Engineer: A loop phenylalanine, close in sequence to a pair of aspartates, marks this site on the head-to-tail stopper from Brevibacillus.

The target sequence is: MIDVSEVITDPDFAQPFTVHRKGGDWVKGRWVSSDVPPIRMTGVVIVADAKTLEQLPEGDRVTGLMSFYSTQELFETREEGTSDQIEWRGERYRVKRVFPYVDYGYYKAVAERVKGK

The starting minibinder is: SEERARNYRFFLSVRAEHYRLRDSPEFQRLMAKYPNSPEAREVRRVIRLLNRQIRQIVRLILANIYDLEPIKRAKHLLDDVKRAFEALKRLQ

Analyst: That residue is target Phe13, and the aspartates are Asp10 and Asp12. The binder meets the site mainly through helices 1 and 3. Every structure and binding effect here is a model prediction, so experiments might show otherwise. Each variant is compared with the parent sequence, meaning the best design up to that point.

Engineer: Would changing binder Arg15 to Val count as affinity maturation?

Analyst: No, it sharply erodes predicted affinity. Arg15, on helix 1, forms a salt bridge with target Asp10, and with valine the binder has no reliable placement. In this parent sequence no other side chain pairs a charge with Asp10, which may explain the cost. Arg15 stays.

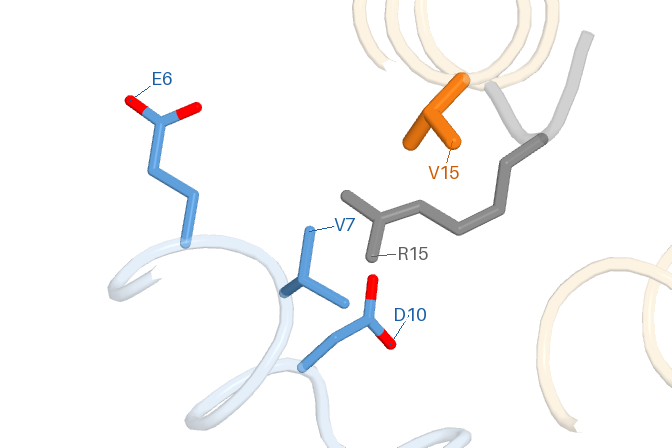
Binder Arg15 to Val, with the old side chain in gray, the new one in orange, and target Glu6, Val7 and Asp10 in blue. Throughout, dashed lines are the polar contacts of just the one model drawn; the description keeps to bonds found in a majority of the models.

Engineer: How would you categorise binder Leu62 to Ile: affinity-enhancing, affinity-reducing or affinity-neutral?

Analyst: Affinity-reducing, in the prediction. Leu62, on helix 3, rests against target Ile8, Val44, Tyr69 and Tyr106. Isoleucine keeps most of that packing but meets Tyr106 through a backbone hydrogen bond instead. Branching closer to the backbone probably fits this hydrophobic patch less well, so leucine is kept.

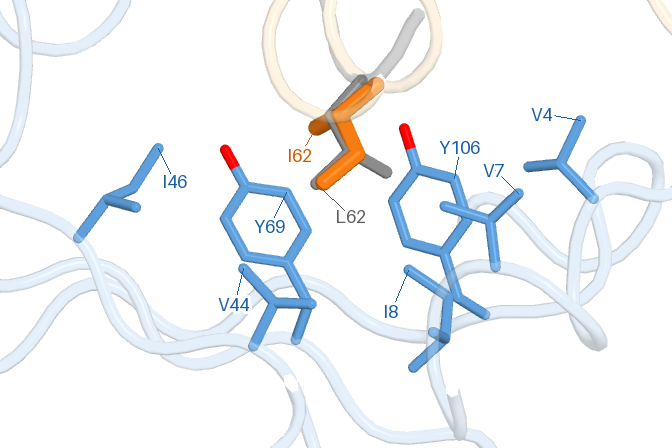
Binder Leu62 to Ile, with target Ile8, Val44, Tyr69 and Tyr106.

Engineer: Does the binder's Tyr19 to Arg variant enhance binding?

Analyst: Yes, it enhances predicted binding. Tyr19, on helix 1, hydrogen-bonds to target Asp10 and lies against Asp10 and Asp12. Arginine makes a salt bridge with Asp10, and a positive charge plausibly suits this acidic loop better than a neutral ring. Target Phe13 also gains contact with binder Arg15 and loses it with binder Arg55. Arg19 joins the parent sequence.

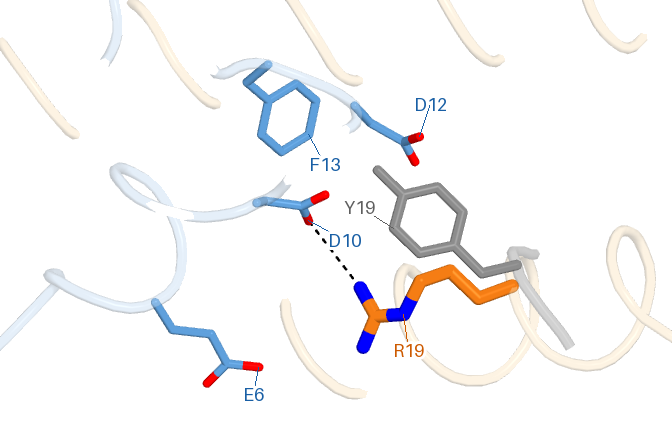
Binder Tyr19 to Arg, beside target Glu6, Asp10, Asp12 and Phe13.

Engineer: How would binding shift if the binder took on Ile61 to Pro and Leu62 to Phe?

Analyst: It is predicted to weaken greatly. Ile61 normally touches target Val4 while Leu62 covers the patch around target Ile8, but this variant has no dependable bound arrangement. Proline could distort helix 3, and phenylalanine could be too bulky. Their effects cannot be separated, and neither is kept.

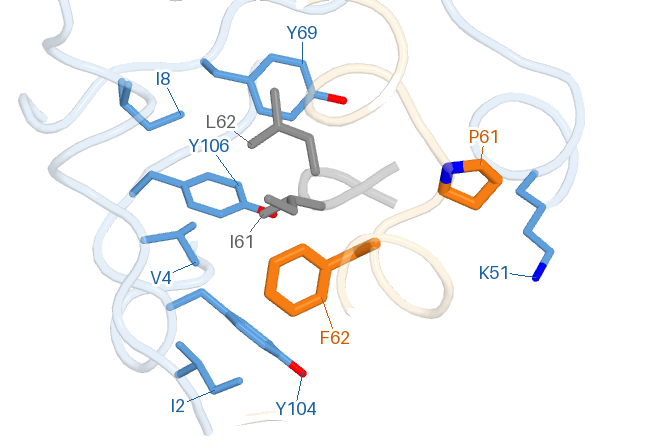
Binder Ile61 to Pro and Leu62 to Phe, laid onto the parent's pose near target Val4, Ile8, Tyr69 and Tyr106.

Engineer: Is binder Phe11 to Leu an affinity-maturing replacement?

Analyst: No, it erodes modelled affinity. Phe11, on helix 1, only grazes target Val7. Leucine makes no lasting target contact, while binder Arg55 returns to target Phe13. These small differences do not readily explain the loss. Phe11 stays.

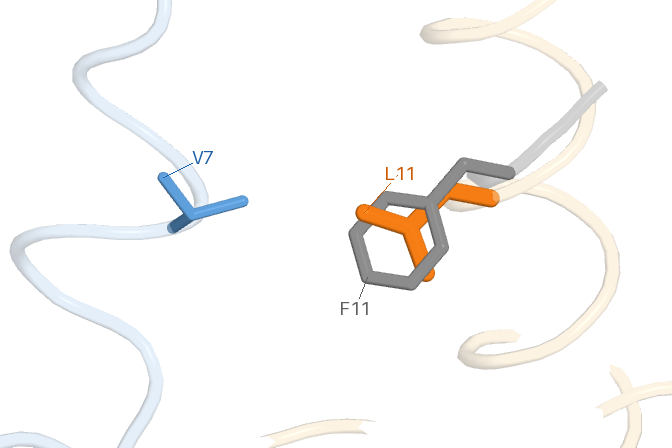
Binder Phe11 to Leu, next to target Val7.

Engineer: Which category fits binder Leu62 to Gly?

Analyst: Strongly affinity-reducing, as computed. Glycine removes the side chain that meets target Ile8, Val44, Tyr69 and Tyr106, and no convincing complex emerges. Lost hydrophobic packing and a more flexible helix could both contribute. The parent sequence is unchanged.

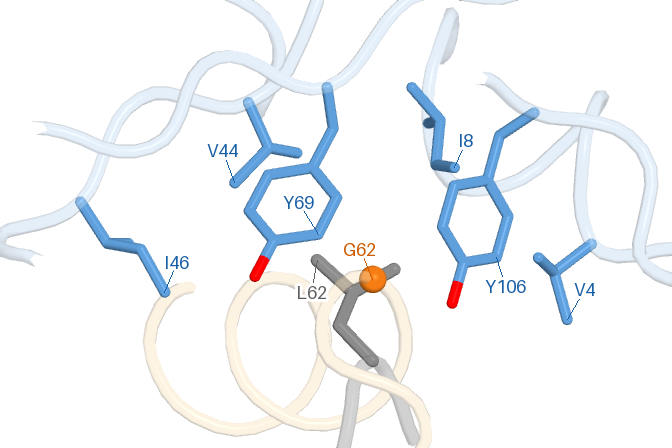
Binder Leu62 to Gly, facing target Ile8, Val44, Tyr69 and Tyr106.

Engineer: With Arg19 now in the binder, does Leu62 to Ile enhance binding?

Analyst: No, it again reduces predicted binding. Packing against target Ile8, Val44 and Tyr69 survives, while that against Tyr106 gives way to a backbone hydrogen bond. Binder Arg55 regains target Phe13, apparently without compensating. Since the two side chains are isomers, shape seems to matter as well as size. Leu62 remains.

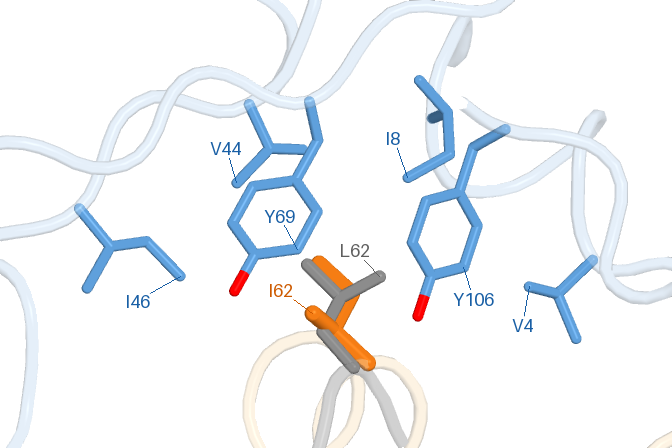
Binder Leu62 to Ile, among target Val4, Ile8, Val44, Ile46, Tyr69 and Tyr106.

Engineer: What happens to binding if the binder takes on Arg22 to His?

Analyst: It is expected to weaken. Arg22, on helix 1, forms a salt bridge with target Asp12, whereas histidine holds no consistent contact. Being shorter and mostly uncharged at neutral pH, it probably lacks both the reach and the charge. Arg22 is retained.

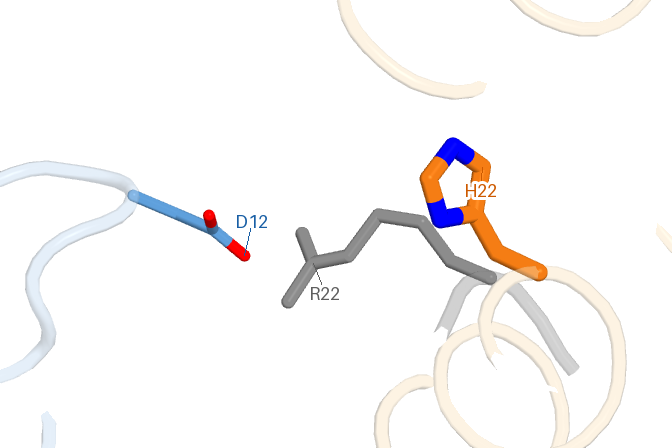
Binder Arg22 to His, with target Asp12.

Engineer: Would Tyr8 to Asn together with Phe11 to Met mature the binder's affinity?

Analyst: No, predicted affinity falls steeply. Tyr8, on helix 1, lies across target Ile2, Val4 and Val7, and Phe11 brushes Val7. The variant cannot be positioned with confidence. A small polar asparagine would plausibly cover that hydrophobic surface poorly, but methionine may share the blame. Both replacements are dropped.

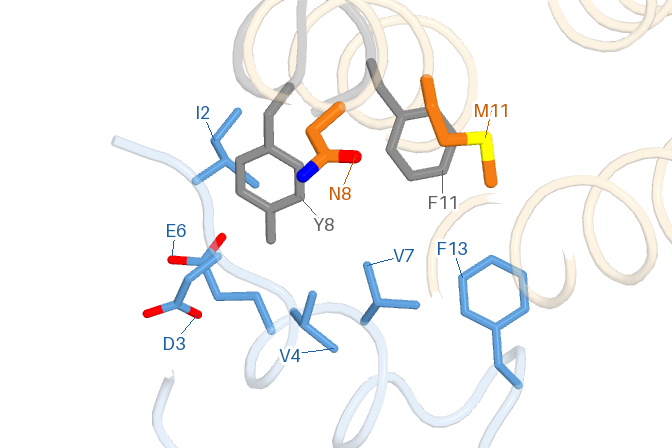
Binder Tyr8 to Asn and Phe11 to Met, near target Ile2, Val4, Val7 and Phe13.

Engineer: Is binder Leu62 to Ala enhancing, reducing or neutral for affinity?

Analyst: Reducing, by a large predicted margin. Leucine's packing around target Ile8 and Val44 gives way to an uncertain binding mode. Alanine favors helices, so this suggests that the missing bulk is enough to explain the glycine result too. Leucine stays.

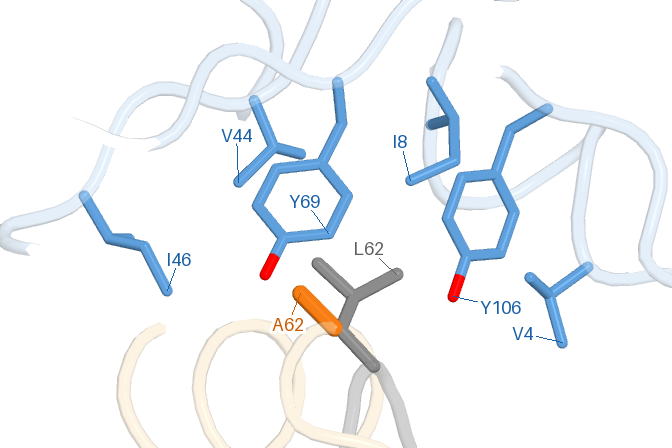
Binder Leu62 to Ala, opposite target Ile8, Val44, Tyr69 and Tyr106.

Engineer: Does the binder's Ala5 to Val variant enhance binding?

Analyst: No, modelled binding is essentially unaltered. Either side chain sits against target Ile2 from helix 1, and valine's extra bulk reaches no new partner. The parent sequence keeps alanine.

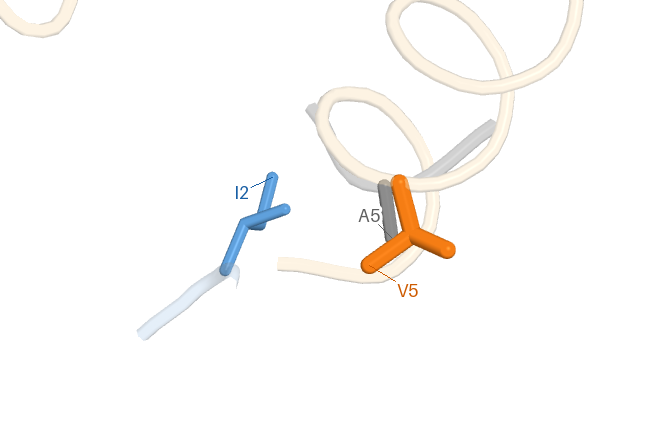
Binder Ala5 to Val, beside target Ile2.

Engineer: How would binding shift with binder Leu62 to Lys?

Analyst: It would likely weaken severely, according to the prediction. Where leucine nestles against target Ile8, Val44, Tyr69 and Tyr106, lysine yields no trustworthy placement. It has ample length, but burying its charge among those side chains is probably costly. It is not adopted.

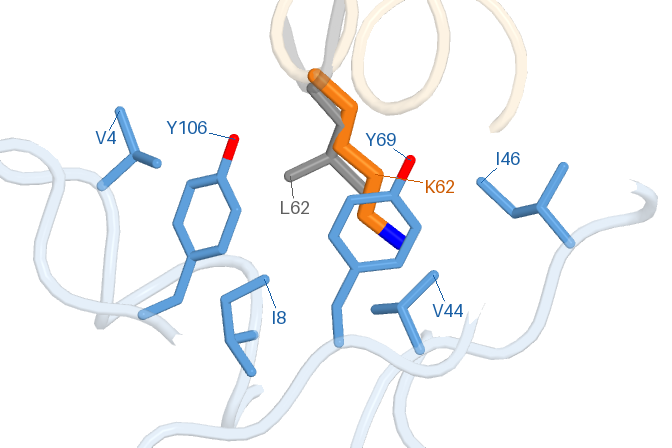
Binder Leu62 to Lys, laid onto the parent's pose by target Ile8, Val44, Tyr69 and Tyr106.

Engineer: In the current parent sequence, would binder Arg15 to Val be affinity-maturing?

Analyst: Yes, here it matures predicted affinity. Arg15 in this parent bridges to target Asp10 and Asp12 and leans on Asp12 and Phe13. Valine keeps just the Phe13 contact, while binder Arg19 adds a salt bridge to Asp12 and binder Tyr8 gains a hydrogen bond to target Glu6.

The same replacement fares very badly alongside Tyr19. The likely difference is that Arg19, one helical turn away, now serves the aspartates, freeing position 15 for hydrophobic packing. Val15 is carried forward.

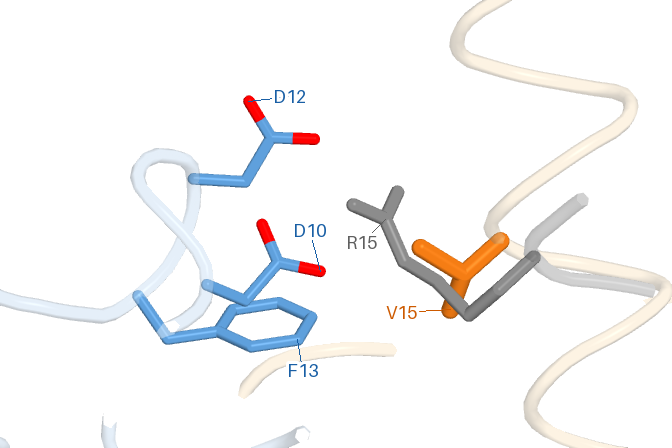
Binder Arg15 to Val, with target Asp10, Asp12 and Phe13.

Engineer: How would you categorise binder Arg4 to Lys?

Analyst: About affinity-neutral, as modelled. Both side chains are positive, and both merely skim target Ile2 from helix 1. Binder Tyr66, in a loop, picks up contact with target Val4 without evident benefit. Arg4 stays.

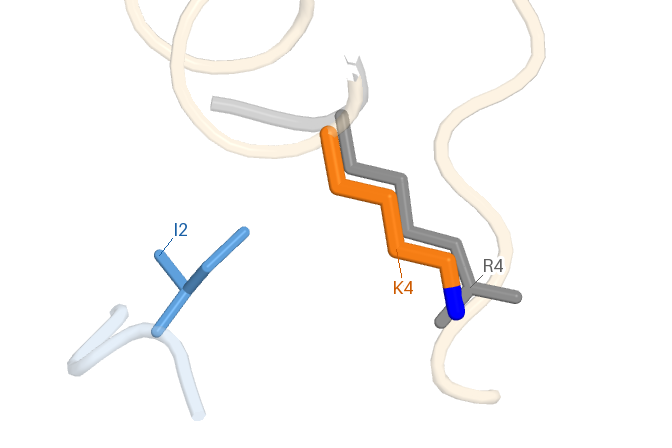
Binder Arg4 to Lys, near target Ile2.

Engineer: Does a binder variant combining Ala5 to Leu and Ile54 to Leu enhance binding?

Analyst: Yes, it enhances computed binding. Ala5 has only a glancing contact with target Ile2 in this parent, and leucine settles against it. On helix 3, Leu54 meets target Phe13, as isoleucine does. Binder Phe11 also gains contact with Phe13, and binder Leu12 with target Glu6. Closer packing may explain the gain, though neither replacement can be credited alone. Both enter the parent sequence.

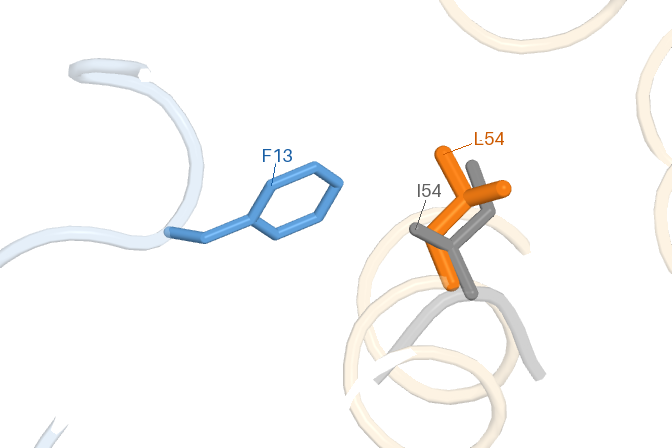
Binder Ile54 to Leu, beside target Phe13.

Engineer: How would binding shift if the binder took on Leu62 to Met and Ala63 to Ile?

Analyst: It is predicted to weaken. Methionine keeps target Ile8 and Tyr69 and reaches Ile46, but loses Val44 and Tyr106. Next door on helix 3, Ala63 has no regular partner, and isoleucine only grazes target Asp49. Binder Leu12 also loses target Glu6. A poorer fit at position 62 would agree with the other variants there, but the pair leaves the cause open. Neither is kept.

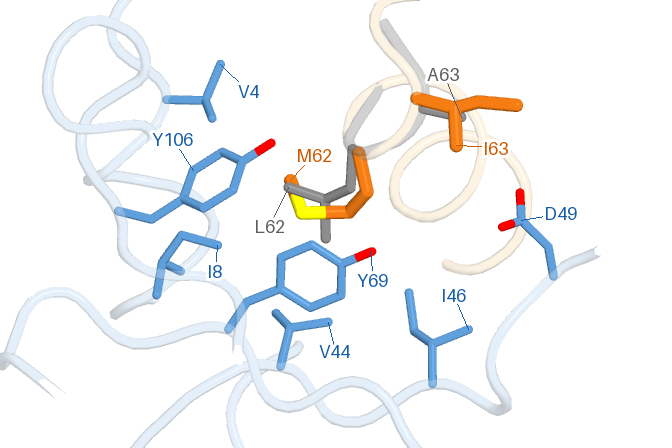
Binder Leu62 to Met and Ala63 to Ile, with target Ile8, Val44, Ile46, Asp49, Tyr69 and Tyr106.

Engineer: Which design ranks highest overall?

Analyst: The binder carrying Ala5 to Leu, Arg15 to Val, Tyr19 to Arg and Ile54 to Leu. It is predicted to bind far better than the start, with a confidently modelled interface.

Its sequence is: SEERLRNYRFFLSVVAEHRRLRDSPEFQRLMAKYPNSPEAREVRRVIRLLNRQLRQIVRLILANIYDLEPIKRAKHLLDDVKRAFEALKRLQ

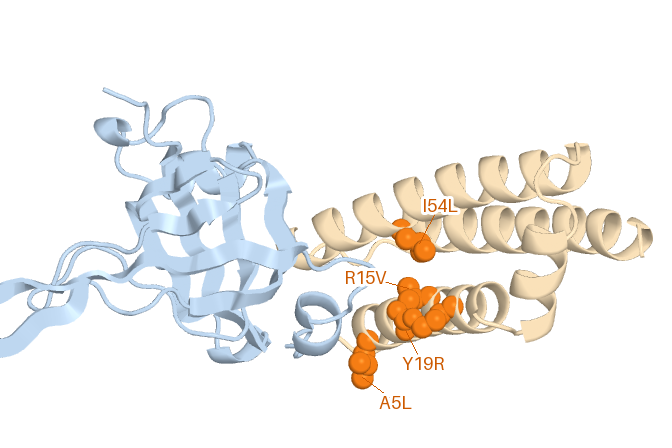
The whole final complex, with the target pale blue, the binder pale orange, and side chains that differ from the start as orange spheres.

Engineer: What does this target want from a binder?

Analyst: The predictions favor fitted hydrophobic packing beside positive charge. Binder position 62 prefers leucine against target Ile8, Val44, Tyr69 and Tyr106. Target Phe13 is surrounded by nonpolar side chains, namely binder Phe11, Val15, Leu54 and Val58. Binder Leu5, Tyr8, Ile61 and Tyr66 cover the stretch containing target Ile2, Val4 and Val7, although not all of these positions are tested individually.

For the acidic loop, the predictions favor arginine at binder position 19, pairing with target Asp10 and Asp12, and at position 22, pairing with Asp12. Valine at binder position 15 is favored only once Arg19 is present.

They argue against shrinking, charging or rebranching binder Leu62, and against trading Phe11 for leucine or Arg22 for histidine. Proline in helix 3 and a small polar residue at position 8 also look risky, on the weaker evidence of paired replacements. Before removing a salt bridge to target Asp10, check that another binder side chain can supply it.